# Reading a minibinder's interface with a DUF7768 protein

The target was a DUF7768 domain-containing protein from an unclassified Mesorhizobium.

Target sequence: MESPYAGDVNRNVAYARAAMRDCLARGDAPAASHLLYTQPGVLDDGNPVERARGIDAGLAWGRVAEATVVYTDLGISKGMGEGVNRAFAEGRPVEWRTLAGWR

Starting binder sequence: SPLEELAANGGVFLVVKPDPENLESNLARALALALAAEFLDDASVLDDIIPELQDIIAELEASDGSEEVEFYRERIEERLERAQEKRAELQ

Computed backbone of the complex, before any changes:
Amino acid sequence: MESPYAGDVNRNVAYARAAMRDCLARGDAPAASHLLYTQPGVLDDGNPVERARGIDAGLAWGRVAEATVVYTDLGISKGMGEGVNRAFAEGRPVEWRTLAGWR
Amino acid sequence: SPLEELAANGGVFLVVKPDPENLESNLARALALALAAEFLDDASVLDDIIPELQDIIAELEASDGSEEVEFYRERIEERLERAQEKRAELQ
């Protein structure tokens, strides 16, 4: 099991949504990098040319992002750690944040 | 699923701030905002996102007609339409 809290999916989704709202309130446009280039409805995954374009675009636009922000109230999952490691590999600053009232 | 992937990685985001003089940043920001509108159902959030998407689309139309920009502009417009439909349903 890749996440120790797989049974808390509803809480994790609610937390992710709250974190996205916090980003927006700060004037940030948040993207989960994994979802950006593989999300249905952004690109047509059934078309290999559009899928390849989406992957290339997501990687390219990941490099224009000003920061990777990490919301830590529920701990740091393996997938979250991989995102932090990618920020370091790409020379991107990491900001650490919490949300009031989340415990 | 998209919700499970959000839950597994949803504490870590790439963030794009407004940069009106940087076309690549504006494209990235519009895509991020469009995706956020997919996952959030707050009327107040959609009221903020929709005008910004409209402004970015207008700037893209005015500045660069490259095939790549047109491709992503069309995808952003499709998501703006969905965001407007979602917003109308929340009233």

All structures were computer models, and all binding effects were predicted from them rather than measured.

## The first strand, its leading loop and the second helix

The predicted effect of F13I on binding was a reduction, judged against the parent (the best design so far, here the starting sequence). F13, on the binder's first strand, lay among target residues A19, M20, P30, A31, A32, V69 and Y71. Isoleucine kept the backbone hydrogen bond to target V69 and reached C23, but no longer packed against A31, A32 or V69. A smaller, branched side chain probably filled this hydrophobic pocket less completely than the flat ring, and F13 stayed.

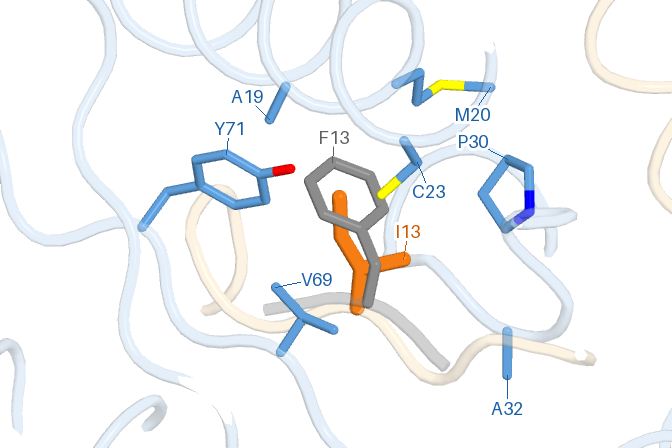
F13I is shown with the old side chain in gray, the new one in orange and target residues, including A19, P30 and V69, in blue. In every panel, a dashed line is a polar contact in that particular model; the text follows the consensus of the predictions, so the two can differ.

Relative to the parent, L35M seemed to favor complex formation in the model. On the binder's second helix, the leucine had touched target L36 and Q39, whereas methionine rested against the target's own L35. Its flexible, unbranched chain may have settled more easily on this surface, although the exchange of partners alone did not explain the gain. L35M was carried forward.

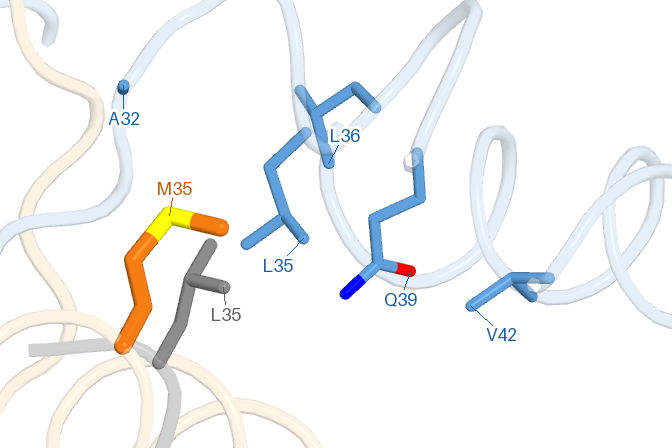
The binder's L35M mutation appears beside target L35, L36, Q39 and V42.

For G11F, the computed effect was unfavorable for binding. G11, in the binder loop leading into the strand, formed a backbone hydrogen bond with target Y71. Phenylalanine preserved it and added packing against target N12, Y15, A16, Y71 and L74. Extra contact need not mean a better fit, and the bulky ring may have crowded the site. The mutation was dropped.

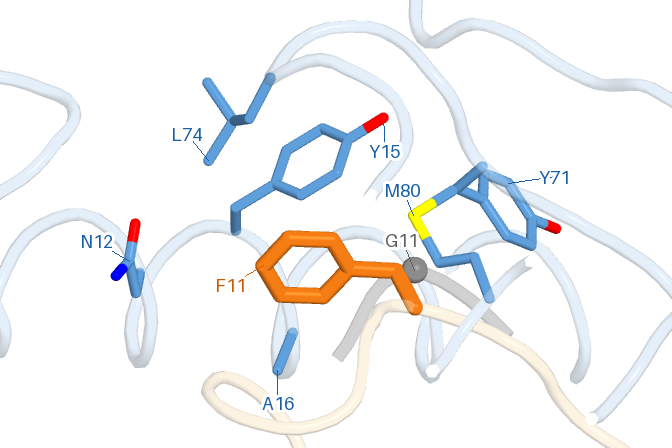
G11F is drawn among target N12, Y15, A16, Y71 and L74.

Compared with the parent, F39M did not appreciably alter the predicted association. At this position on the binder's second helix, both residues leaned on target M20 and hydrogen-bonded through their backbone to target R17. Binder M35 also picked up target V42. An aromatic ring thus appeared dispensable here, but with no clear gain, F39 remained.

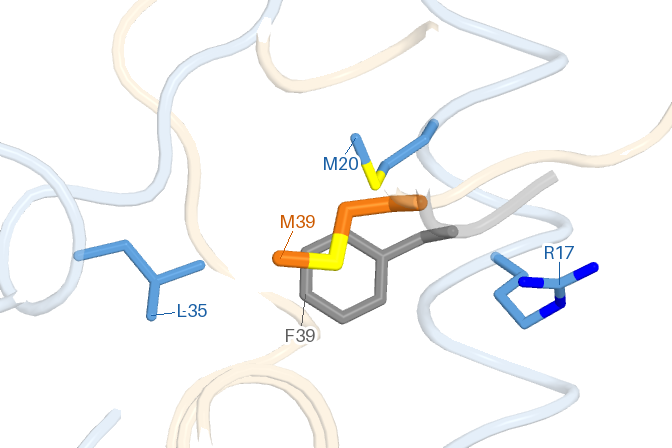
F39M is shown with target R17, M20 and L35.

## The faces of the fourth and second helices

Following F71E, the modelled complex showed essentially unchanged binding. F71, on the binder's fourth helix, had lain against target E50 and R53, while glutamate found no lasting partner. Losing that packing at so little cost suggested that it contributed little. The parent was retained.

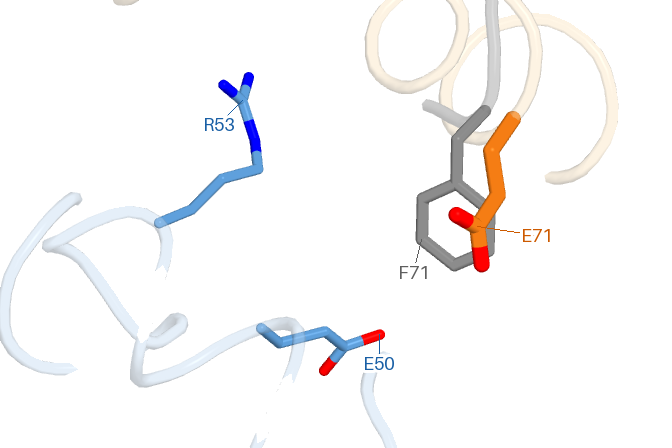
F71E appears with target E50 and R53.

R29L was predicted to make the design a far looser binder than the parent. From the second helix, binder R29 had hydrogen-bonded to the backbone of target G27 and rested on target A29. A leucine side chain cannot donate that bond, which may explain the loss. However, the mutant could not be placed reliably on the target, so its contacts were unknown. R29 stayed.

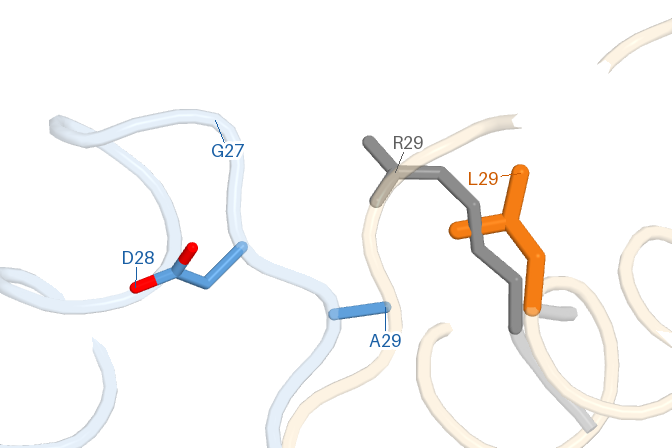
R29L is drawn with target G27, D28 and A29.

Judged against the parent, the effect of E24K was a reduction in predicted binding. Binder E24, earlier in the same helix, sat against target V64, which lysine only grazed. Reversing the charge may also have been unhelpful so near target R63, though that was an inference beyond the contact that changed. The mutation was set aside.

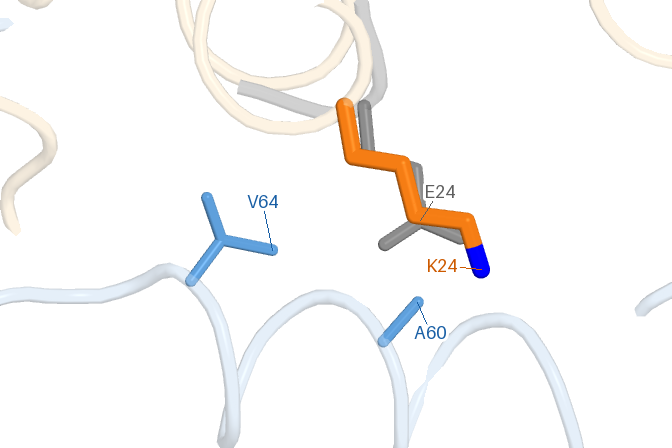
E24K is shown beside target A60 and V64.

## The loop-to-strand segment and the fourth helix

Relative to the parent, G11W seemed to strongly disfavor complex formation in the model. Tryptophan kept the backbone bond to target Y71, added a hydrogen bond to the backbone of target N12, and pressed against N12, Y15, A16, L74 and M80. Meanwhile, binder L3, L6 and F13 lost contact with target V13, A16 and A31, respectively. Binder K17 gained a salt bridge to target E95 but approached the like-charged R97. The large ring probably displaced its neighbors, and it was not kept.

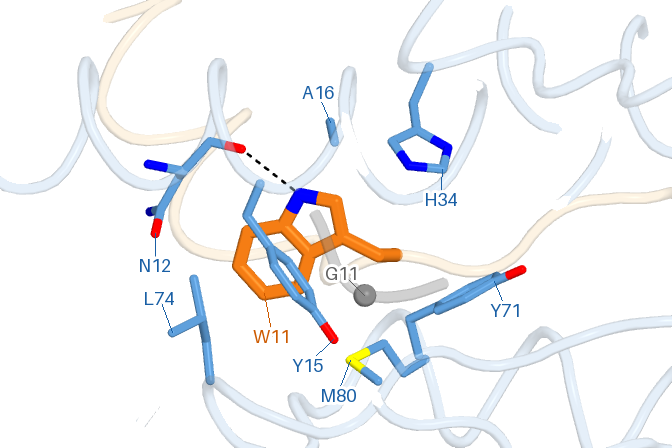
G11W appears among target N12, Y15, A16, Y71, L74 and M80.

For F71Y, the predicted effect was neutral. Tyrosine on the binder's fourth helix maintained contact with target E50 but gave up R53. Like the glutamate tried there earlier, it suggested a position with little influence on the interface, and the parent stood.

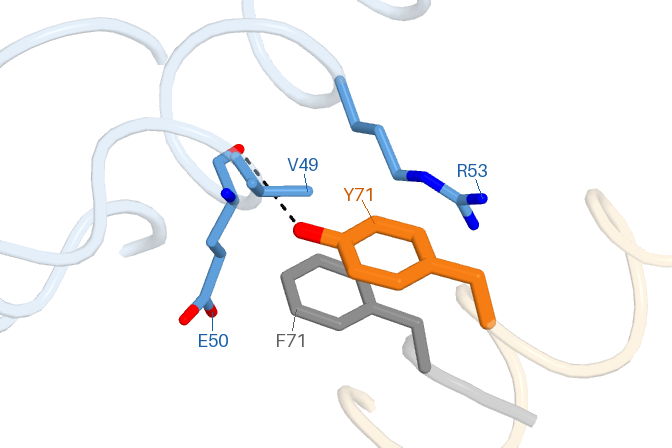
F71Y is drawn with target V49, E50 and R53.

Compared with the parent, V15H weakened the predicted association. In the binder's strand, valine had nestled against target D28, A67 and V69. Histidine retained the backbone bonds to target E66 and A67 and added a hydrogen bond to D28, but lost V69. Nearby, binder F13 lost packing with target A31 and V69, and binder V16 lost its backbone bond to target A29. The new contacts apparently could not repay this disturbance of the strand, so V15 remained.

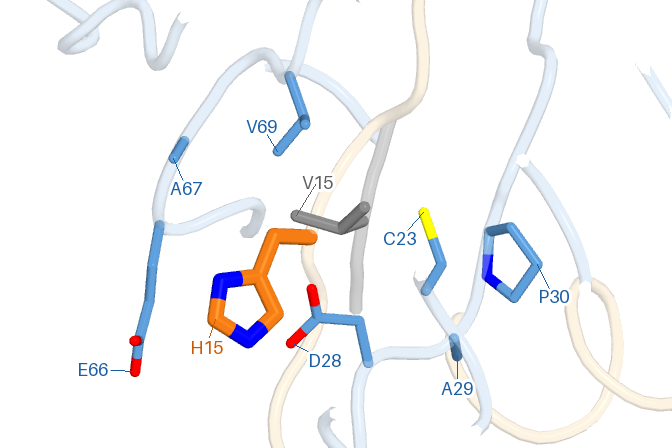
V15H is shown with target D28, A29, E66, A67 and V69.

Following G11P, the modelled complex showed improved binding. Proline preserved glycine's backbone bond to target Y71 while adding packing against target Y5, Y15, A19 and Y71. The backbone of binder N9 gained a hydrogen bond to target S77, and binder F13 and Y72 reached target C23 and L43, respectively. Unlike the aromatic replacements, proline is compact and restricts backbone rotation, so it may have filled the available space while steadying the loop. G11P joined L35M in the parent.

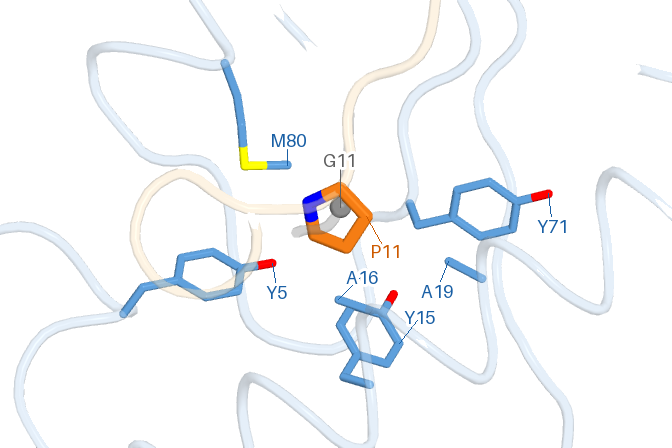
G11P appears among target Y5, Y15, A19 and Y71.

L14F likely made the binder neither tighter nor looser, according to the prediction. Both versions of this strand residue formed a backbone bond with target A31 and touched target W61, A65 and R92, with phenylalanine also reaching S33. The site seemed to have room for a larger hydrophobic group without rewarding it, and L14 was retained.

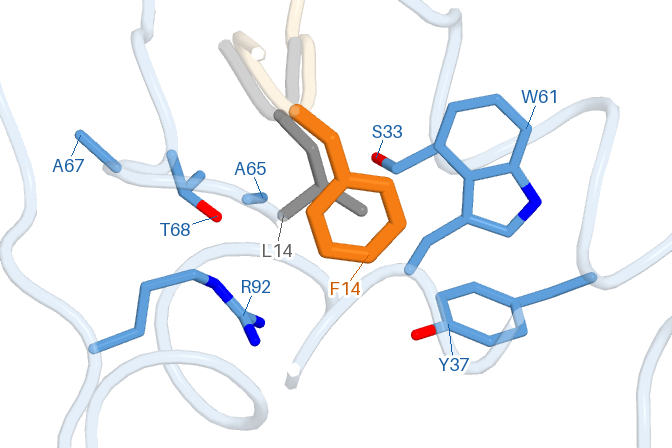
L14F is drawn with target S33, W61, A65 and R92.

## The second helix and the strand beside it

The predicted effect of L27I, judged against the parent, was an improvement. L27, on the binder's second helix, had no consistent target contact, whereas isoleucine met target L59. Elsewhere, binder N9 gained a hydrogen bond to target H34, and binder V12 gained packing and a backbone bond with target S33, although binder E4, F71 and Y72 shed contacts. Moving the side chain's branch point may have subtly reseated the binder. L27I was carried forward with L35M and G11P.

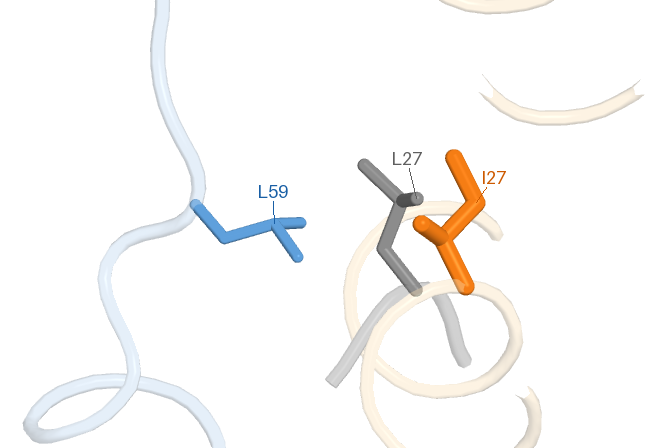
L27I is shown beside target L59.

Relative to this parent, F13L seemed to strongly disfavor complex formation in the model. Leucine held the strand's backbone bond to target V69 and still touched target A19, P30 and A32, but packing with M20, C23, A31, V69 and Y71 disappeared. Binder I27 also lost target L59. Together with F13I, this implied that the pocket needed the ring's size and shape as well as its hydrophobicity. F13 stayed.

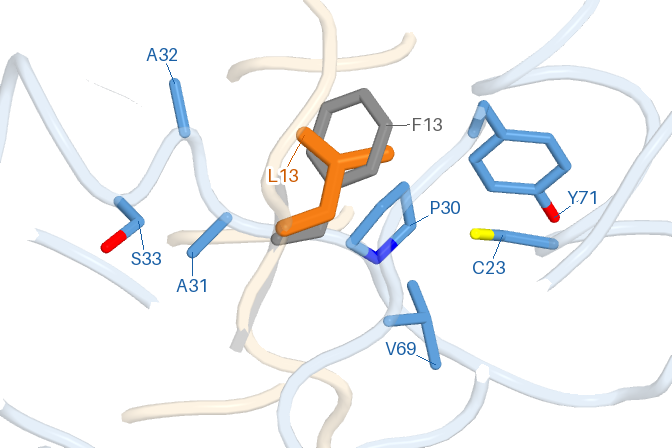
F13L appears among target C23, P30, A31, A32, V69 and Y71.

For V16A, the computed effect was highly unfavorable for binding. Alanine preserved the strand's backbone bond to target A29 but lost valine's contact with target W61. Binder V12 and I27 also stopped packing against target S33 and L59, respectively. Valine offers more nonpolar surface and favors strand geometry more than alanine does, and either property could have mattered. The mutation was discarded.

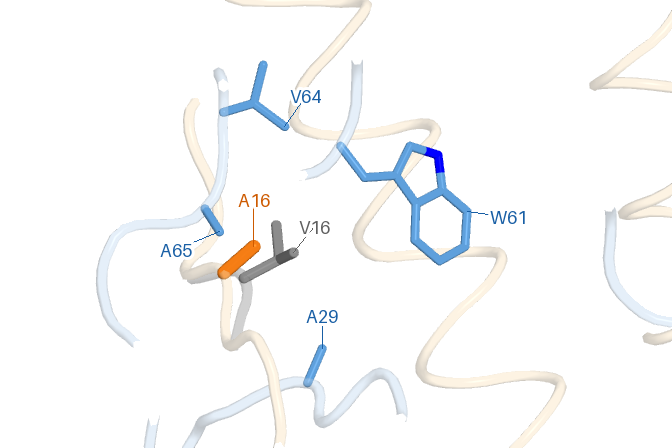
V16A is drawn with target A29, W61, V64 and A65.

## The first helix and the connecting loops

Compared with the parent, E4R left the predicted association about the same. Glutamate on the binder's first helix had only brushed target V9 and V13. Arginine made fuller contact with V9, while binder L14 lost target S33 and L36, and binder Y72 lost target D44. Charge seemed unimportant at this position, and E4 remained.

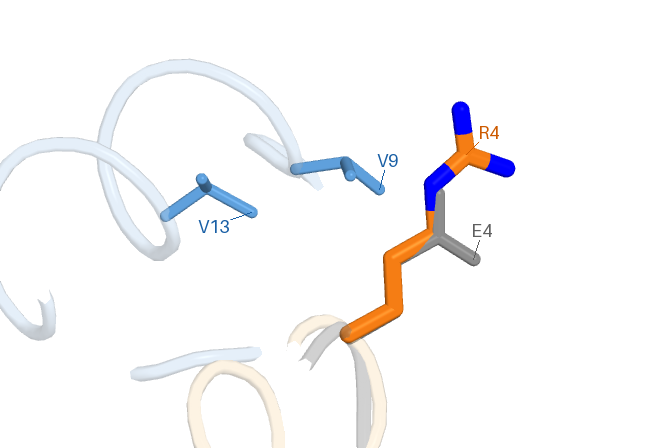
E4R is shown beside target V9 and V13.

Following L40Y, the modelled complex showed impaired binding. L40, in the loop after the binder's second helix, had lain against target R17, M20 and R21. Tyrosine hydrogen-bonded to the backbones of R17 and R21 but stopped packing against R21. Binder D41 also lost its salt bridge to target R17, and binder F39 lost target L35. Accommodating the larger ring probably cost more than the new bonds returned, and the parent stood.

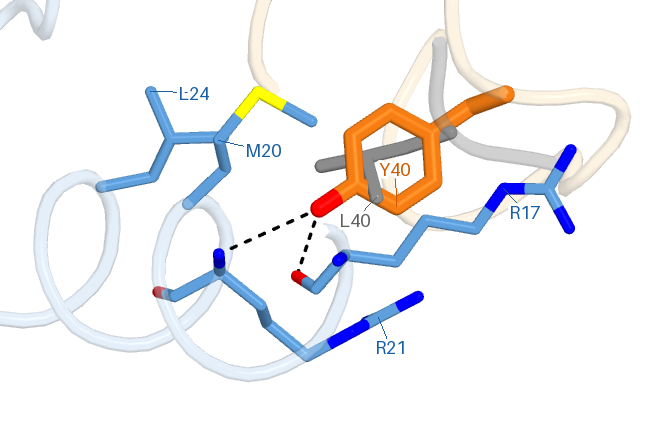
L40Y appears with target R17, M20, R21 and L24.

L40T was predicted to give a binder neither tighter nor looser than the parent. Threonine gave up leucine's packing and only skimmed target R17, and binder D42 lost its salt bridge to target R21. New contacts from binder D41 to target R17 and from binder V45 to target R21 may have compensated. The position appeared to tolerate a small side chain better than a bulky one. L40 was retained.

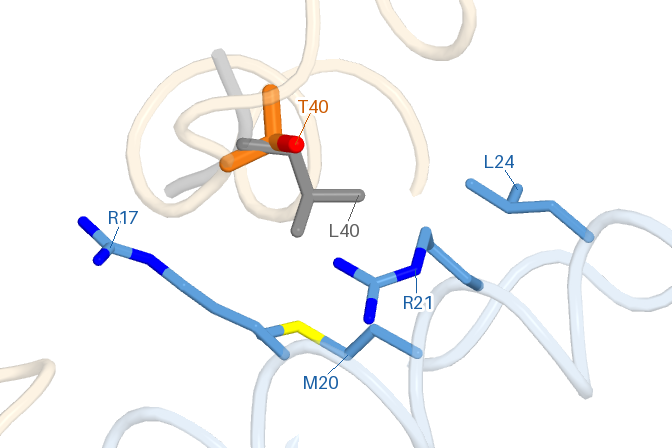
L40T is drawn with target R17, M20, R21 and L24.

Judged against the parent, the effect of G10A was a large reduction in predicted binding. In the loop before the strand, glycine had made only glancing contact with target Y5 and M80, and alanine scarcely met target A16. Those contacts explained little. However, binder N9 lost its backbone hydrogen bond to target S77, and binder L3 and L6 lost target R17 and A32, respectively. Glycine permits backbone angles that strain alanine, so the loop's shape may have depended on it. G10 stayed.

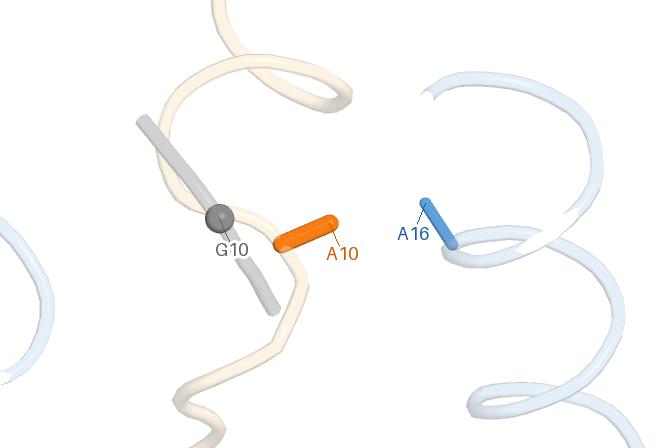
G10A is shown near target A16, with the old binder laid onto the new pose.

## The whole interface

The best design in the series combined G11P, L27I and L35M. Its predicted binding was far better than that of the starting design, and its interface was modelled with confidence.

Final binder sequence: SPLEELAANGPVFLVVKPDPENLESNIARALALAMAAEFLDDASVLDDIIPELQDIIAELEASDGSEEVEFYRERIEERLERAQEKRAELQ

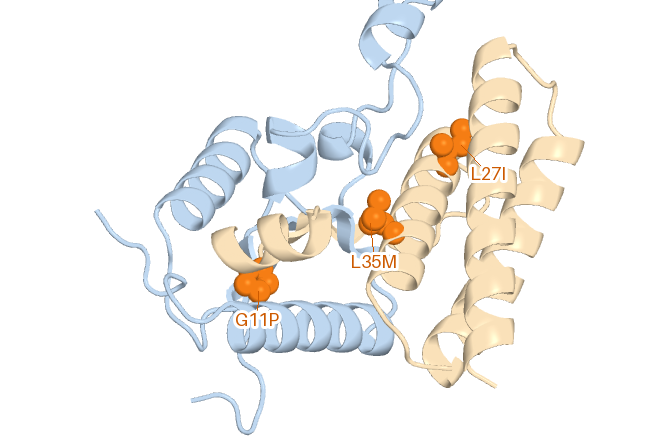
The whole final complex is shown with the target in pale blue, the binder in pale orange and side chains that differ from the start as orange spheres.

The predictions favored a binder whose first strand paired with the target's backbone and presented closely fitting hydrophobic side chains. That meant phenylalanine at binder position 13 for the pocket around target A19, P30 and V69, valine at 15, and valine at 16 against target W61. Position 14 accepted leucine or phenylalanine. In the preceding loop, the preferred pair was glycine at 10 and compact proline at 11.

On the binder's second helix, the models preferred isoleucine at 27 against target L59 and methionine at 35, which in the final complex lay against target V42 and L43. They also favored arginine at 29, bonded to the backbone of target G27, and glutamate at 24, which ended in a salt bridge with target R63. Binder positions 4, 39 and 71 tolerated the replacements tried.

The predictions argued against shrinking binder residues 13 or 16, replacing G10 with alanine, or trading away the charges at 24 and 29. They likewise discouraged aromatic bulk at 11 and 40 and histidine at 15, where added contacts came with poorer predicted binding.